Nanobody substitutions against a DUF309 protein

The surface this nanobody covers is a mostly helical face of a DUF309 domain-containing protein from Nautiliaceae, with charged and hydrophobic patches and a short basic loop. All structures and binding outcomes here are computer predictions, not measurements.

Target: MNEFEKYKQYIINGQYFEAHEVLEEVWQELRKTDDEIQWAYKGLINAAVAMELKKRKRKEEVYKMVWGNFEKYRKFYELSEEIKKTAEFAEKYKPF

Starting binder: QVQLVESGGGLVQAGGSLKVSCAASGRTISTYDMAWFRQAPGKEREFVSGIDDDGRTKYADSVKGRFTISRDNTKNTVSLQMDSLKPEDTAVYYCAAGWGGLEALPYEDAIYYWGQGTQVTVSS

Predicted structure:
Amino acid sequence: MNEFEKYKQYIINGQYFEAHEVLEEVWQELRKTDDEIQWAYKGLINAAVAMELKKRKRKEEVYKMVWGNFEKYRKFYELSEEIKKTAEFAEKYKPF
Amino acid sequence: QVQLVESGGGLVQAGGSLKVSCAASGRTISTYDMAWFRQAPGKEREFVSGIDDDGRTKYADSVKGRFTISRDNTKNTVSLQMDSLKPEDTAVYYCAAGWGGLEALPYEDAIYYWGQGTQVTVSS
């Protein structure tokens, strides 16, 4: 399974912390480059973080703010069909 | 899981300087946004400073120009250099790790890991 398939499987299982970790492992190397795809990863990571914050019963205003970072990077989800579909998947789990 | 241990607290005269440090173990902190909070006796814990995974920084208005946050991902540490200290800076200083970016760091709700704290006392 590639990182996007793992991300989605972790989200299905309610393992949002693990979902963000699997993408962060790849993102750490991407952020050292000028590749715009890094922002797509950061957006998807923030979606999972927002889900985890709600699971931990944190304040709605905070996880809405974090979800806003997922929305901020929306234009980068068009960089590949796989990323686009992953973002559409994550949208179904919007925590508010 | 991340464990955070603060050090470097102590007693210092007003106008003096002090550096507190936070050592992390269990996981690298390179992917976390890091922050310092403080709590004075009888007050709520408040945000002092934060540094995101890109090294961008944020400061509470009360400490701007006097405090400097830095991180060293190779040593897995974050530090707070405190200059021109005032008696109102007296507090327990907590290292914190979270995510959601600099905008979220001032909110304790974005913090996932807390240290035990180190006491800083500034005498007049």

Numbering is sequential along each chain, with no antibody scheme applied. Substitutions are always in the binder, and each mutant is made from and compared with the incumbent, the best design so far.

1. Problem: In CDR1, R27 forms a salt bridge with target E21. Is R27Y predicted to weaken the interaction? Solution: Yes, it weakens it, and the incumbent stays. The mutant has no reliable pose, probably because neutral tyrosine cannot replace the charge pairing.

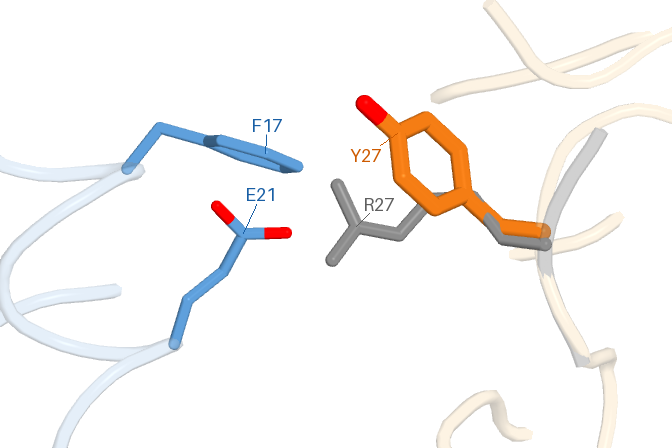
R27Y overlaid on the earlier pose near target F17 and E21, with the old side chain gray, the new one orange and target residues blue. In every panel, a dashed line is a polar contact in that particular model; some don't hold up in repeat predictions, and the text doesn't count them.

2. Problem: T31 in CDR1 hydrogen-bonds to target E24 and touches Q28, while Y107 in CDR3 rests against target V62 and M65. Would T31I+Y107F be expected to bind less well? Solution: No, comparable binding is predicted, and neither substitution is kept. I31 loses the hydrogen bond but adds target W27 and R31, and F107 adds target E61. Broader packing may offset the loss.

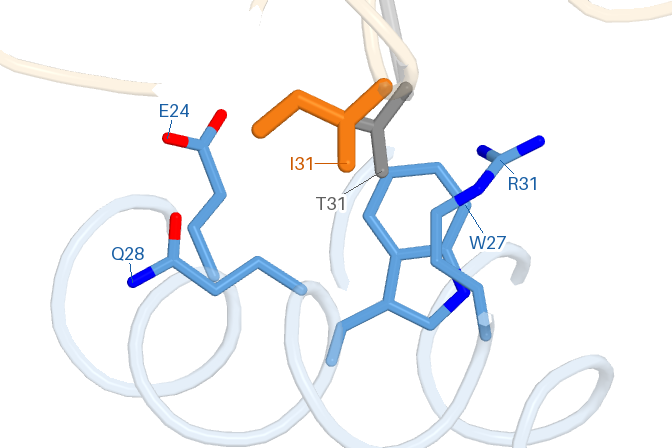
T31I among target E24, W27, Q28 and R31, with the old binder overlaid on the new pose.

3. Problem: Neither K58 in CDR2 nor G98 in CDR3 has a steady target contact. Rate K58L+G98S as positive, negative or null for predicted affinity. Solution: Strongly positive, most likely, and both enter the incumbent. Neither new residue engages the target, but binder Q1 and T28 gain backbone hydrogen bonds to target E21 and Q28, respectively, while some other contacts lapse. An indirect effect on loop shape is plausible, though neither substitution can be credited alone.

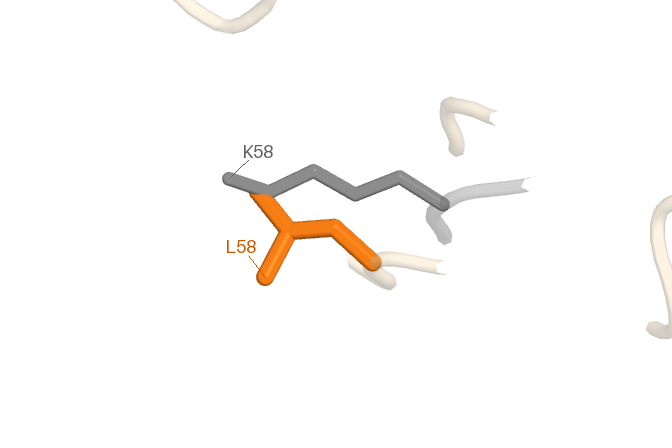
K58L, with no target residue close enough to draw.

4. Problem: T31 now lies against target W27, Q28 and R31, hydrogen-bonding to Q28. D109 in CDR3 touches target R58 and V62, and hydrogen-bonds to R58 through its own backbone and to the backbone of target K59. If we make T31L+D109I, do we lose predicted affinity? Solution: Yes, it falls sharply, and the pair is dropped. No dependable pose emerges. Both substitutions remove hydrogen-bonding side chains, so either could be responsible.

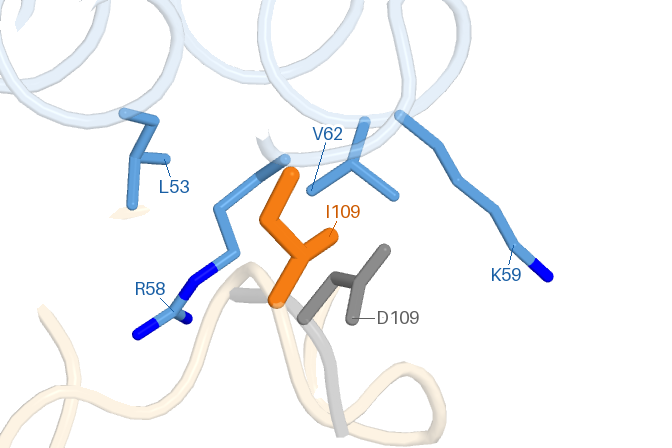
D109I overlaid on the earlier pose near target L53, R58, K59 and V62.

5. Problem: D54 in CDR2 makes a salt bridge with target R31. Would D54G be expected to bind better or worse? Solution: Worse than the incumbent, which stands. Glycine only grazes R31, and although binder D53 takes over the bridge, the backbone bonds from Q1 and T28 disappear. In this background, one aspartate seems not to cover fully for the other.

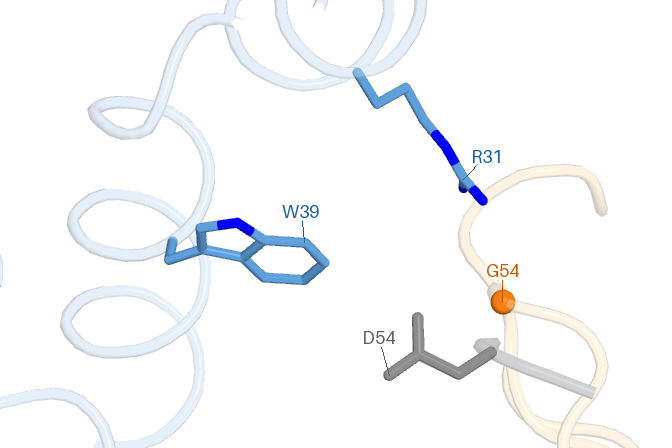
D54G near target R31 and W39.

6. Problem: W99 in CDR3 nestles against target H20, E24, I45 and V49, with a backbone hydrogen bond to N46. Does W99Q hurt predicted binding? Solution: Yes, it hurts, so tryptophan stays. Glutamine hydrogen-bonds to H20 and E24 but gives up I45 and V49. Polar bonds appear to be a poor trade for a large ring covering hydrophobic surface.

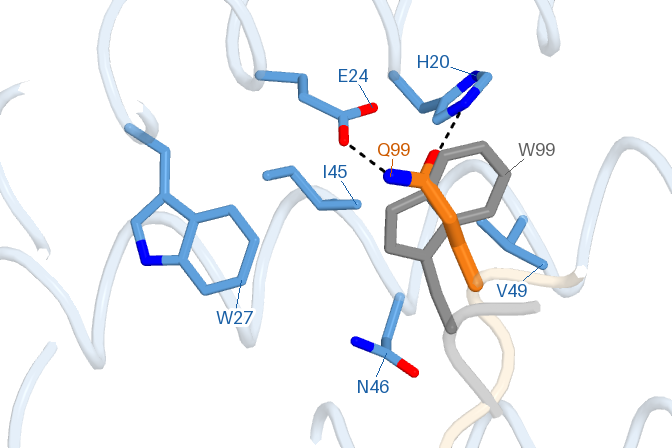
W99Q among target H20, E24, W27, I45, N46 and V49.

7. Problem: D109 holds the target's R58–K59 loop and touches V62. Does D109N weaken the modelled interaction? Solution: Yes, greatly, and it is discarded. The mutant cannot be placed with confidence. Asparagine is nearly the same shape, so the negative charge probably matters, both beside these basic residues and for accepting the K59 backbone hydrogen bond.

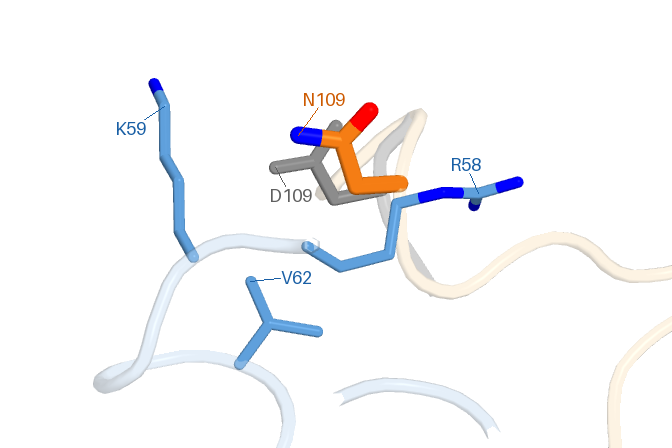
D109N overlaid on the earlier pose near target R58, K59 and V62.

8. Problem: Y107 leans on target V62 and M65. Would Y107F alone be expected to bind less well? Solution: Yes, weaker binding is predicted, and the incumbent holds. Phenylalanine keeps both partners, so local contacts do not explain the drop, though binder Q1, R27 and T28 lose contacts elsewhere. Mutant 2 tolerated this substitution in different company.

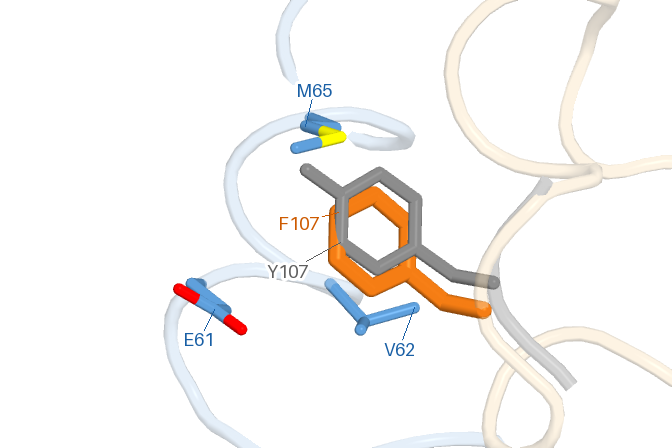
Y107F beside target E61, V62 and M65.

9. Problem: Y32 in CDR1 touches and hydrogen-bonds to target E24. Rate Y32M as positive, negative or null for predicted affinity. Solution: Positive, most likely, and it joins the incumbent. Methionine makes no lasting target contact, but binder T31 settles against E24 and D53 bridges to target R31. Removing the ring may let these residues seat better. The Q1 and T28 bonds vanish here too, so their loss alone is unlikely to explain earlier declines.

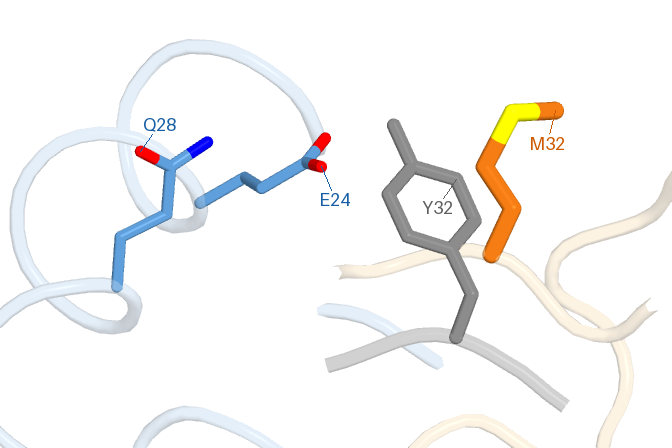
Y32M near target E24 and Q28.

10. Problem: Y107 still sits against target V62 and M65. If we make Y107W, do we lose predicted affinity? Solution: Yes, it falls a long way, and tyrosine stays. Tryptophan keeps both partners and adds target E61, so the contacts do not account for the loss. The larger ring may strain the fit of CDR3.

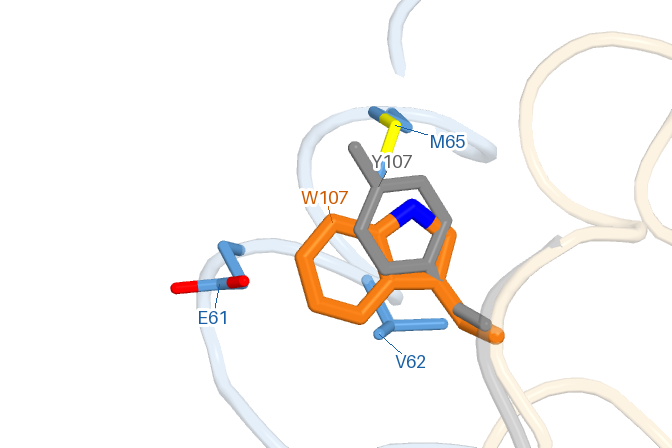
Y107W beside target E61, V62 and M65.

11. Problem: Y107 covers target V62 and M65, while A110 in CDR3 only brushes target L53, R58 and V62. Would Y107D+A110I be expected to bind better or worse? Solution: Far worse, and neither is retained. No convincing pose is found. Aspartate brings charge to a hydrophobic patch near target E61, and isoleucine may crowd the loop, but their effects cannot be separated.

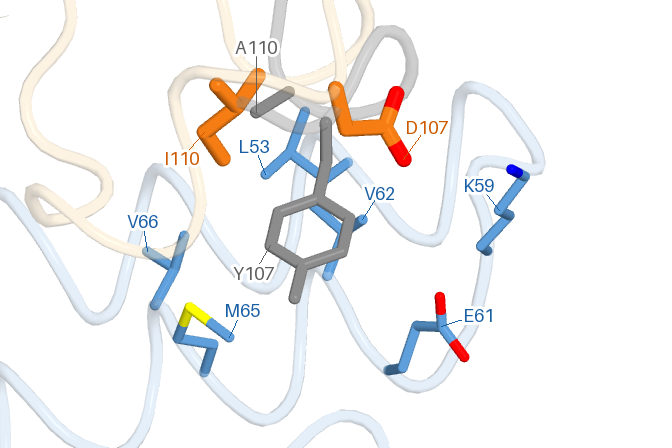
Y107D+A110I near target L53, K59, E61, V62, M65 and V66.

12. Problem: Y112 in CDR3 fits against target F17, V49, E52, L53 and R56. Does Y112F hurt predicted binding? Solution: No, it helps, and it is carried forward. Phenylalanine keeps the same partners. The hydroxyl has no steady hydrogen bond in the design being replaced, so removing it may spare the cost of burying a polar group.

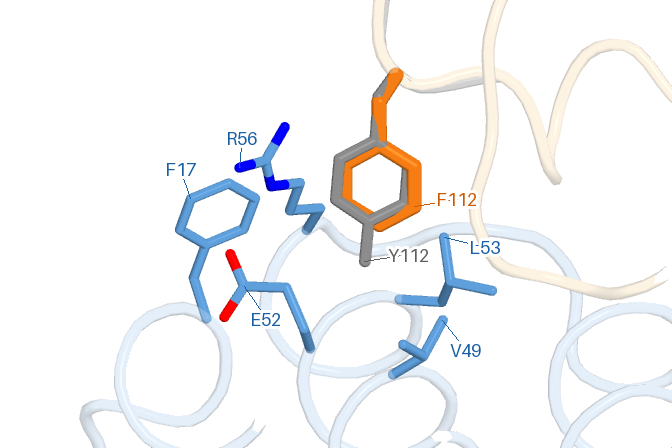
Y112F among target F17, V49, E52, L53 and R56.

13. Problem: I111 in CDR3 hydrogen-bonds to target R58 through its backbone. Is I111E predicted to weaken the interaction? Solution: Yes, it weakens it, so isoleucine remains. The backbone bond survives, but glutamate forms no salt bridge with R58. The contacts leave the loss unexplained; perhaps another acid is unwelcome beside binder E108 and D109.

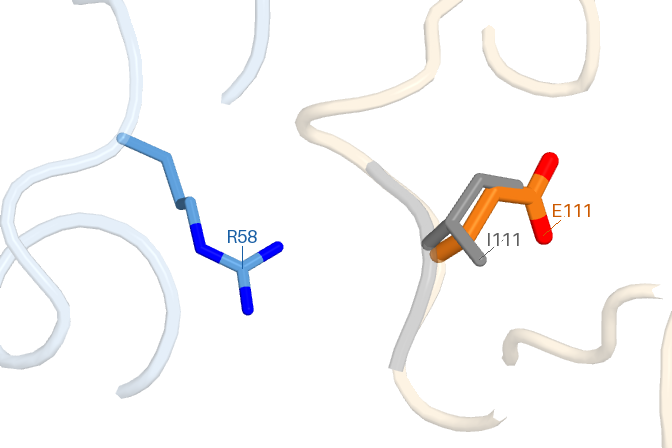
I111E beside target R58.

14. Problem: D54 now bridges to both target R31 and K42, and Y107 meets target V62 and M65. Would D54G+Y107H be expected to bind less well? Solution: No, comparable binding is predicted, and the incumbent is unchanged. Histidine preserves the ring's contacts, while glycine loses both bridges. Since D54G alone was unfavorable earlier, either histidine compensates or D54 matters less in this background.

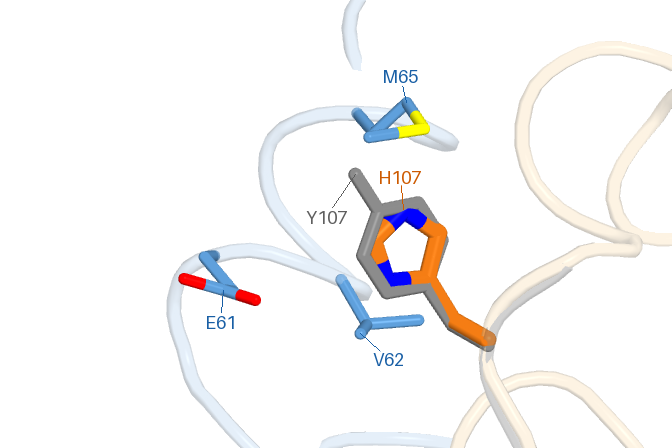
Y107H beside target E61, V62 and M65.

15. Problem: E108 in CDR3 has only glancing contact with target R58. Rate E108D as positive, negative or null for predicted affinity. Solution: Null, most likely, and it is not adopted. Aspartate keeps the charge and the faint contact, so length seems unimportant at this peripheral position.

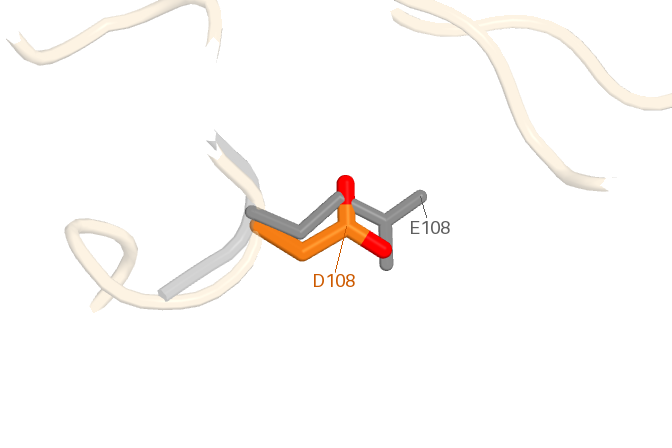
E108D, with no target residue close enough to draw.

16. Problem: G100 in CDR3 makes a backbone hydrogen bond to target N69. If we make G100A, do we lose predicted affinity? Solution: No, predicted affinity is kept, but without a gain glycine stays. Alanine loses the bond and lightly contacts target V49, L53, V66 and N69. The methyl group's hydrophobic surroundings may make up the difference.

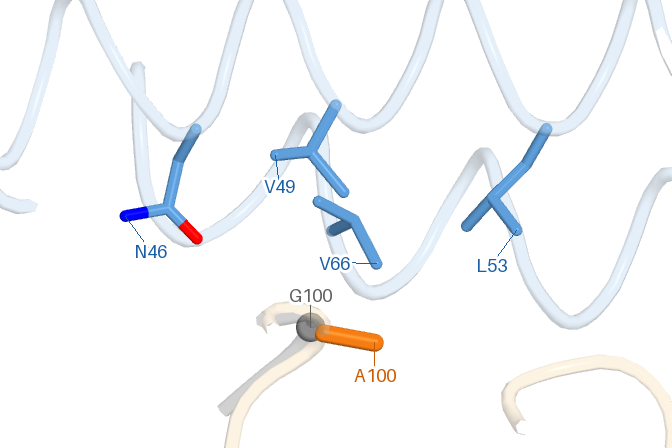
G100A near target N46, V49, L53 and V66.

17. Problem: D109 touches target R58, K59 and V62 and hydrogen-bonds to the first two. Would D109W be expected to bind better or worse? Solution: Far worse, and it is set aside. The binder's placement becomes uncertain. As with asparagine and isoleucine, the charge is gone, and bulk may add to the trouble.

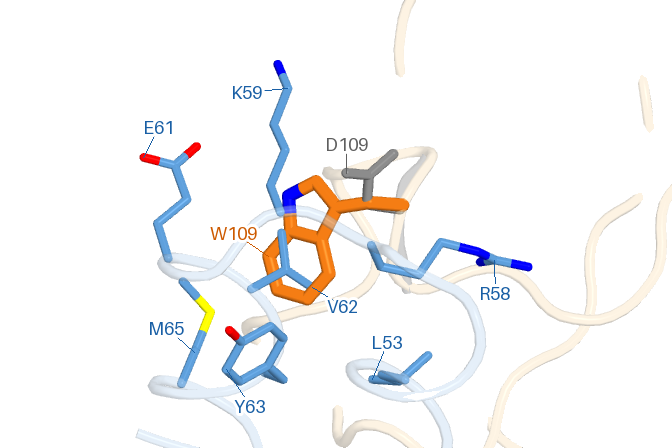
D109W overlaid on the earlier pose near target L53, R58, K59, E61, V62, Y63 and M65.

The best design overall is mutant 12, carrying Y32M+K58L+G98S+Y112F. It has a confidently modelled interface and is predicted to bind far better than the starting nanobody.

Final binder: QVQLVESGGGLVQAGGSLKVSCAASGRTISTMDMAWFRQAPGKEREFVSGIDDDGRTLYADSVKGRFTISRDNTKNTVSLQMDSLKPEDTAVYYCAASWGGLEALPYEDAIFYWGQGTQVTVSS

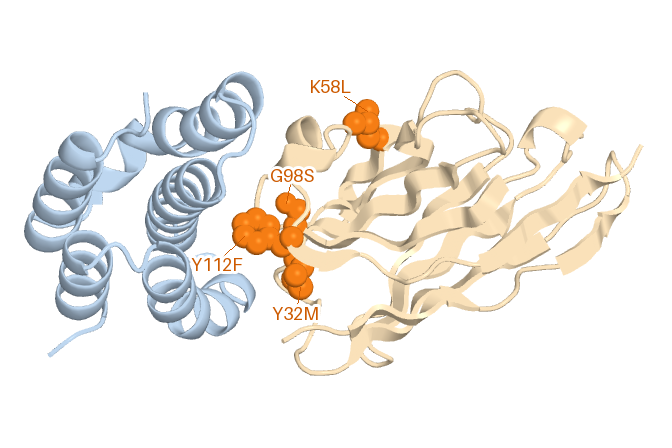
The final complex, with the target pale blue, the binder pale orange and side chains that differ from the start as orange spheres.

Against this target, the predictions favor a binder with aspartate at 109 for the target's R58–K59 loop and arginine at 27 for target E21. They favor tryptophan at 99 over target F17, H20, E24 and V49, phenylalanine at 112 against target F17, V49 and L53, and tyrosine at 107 on target V62 and M65. Binder D53 and D54 complement target R31 and K42, though the need for D54 depends on context. Methionine at 32 and the pair L58 and S98 seem to help indirectly, while small changes at 100 and 108 are tolerated. The predictions argue against neutralizing binder position 109, swapping R27 for tyrosine, exchanging the ring at 99 for glutamine, enlarging 107 to tryptophan or putting glutamate at 111.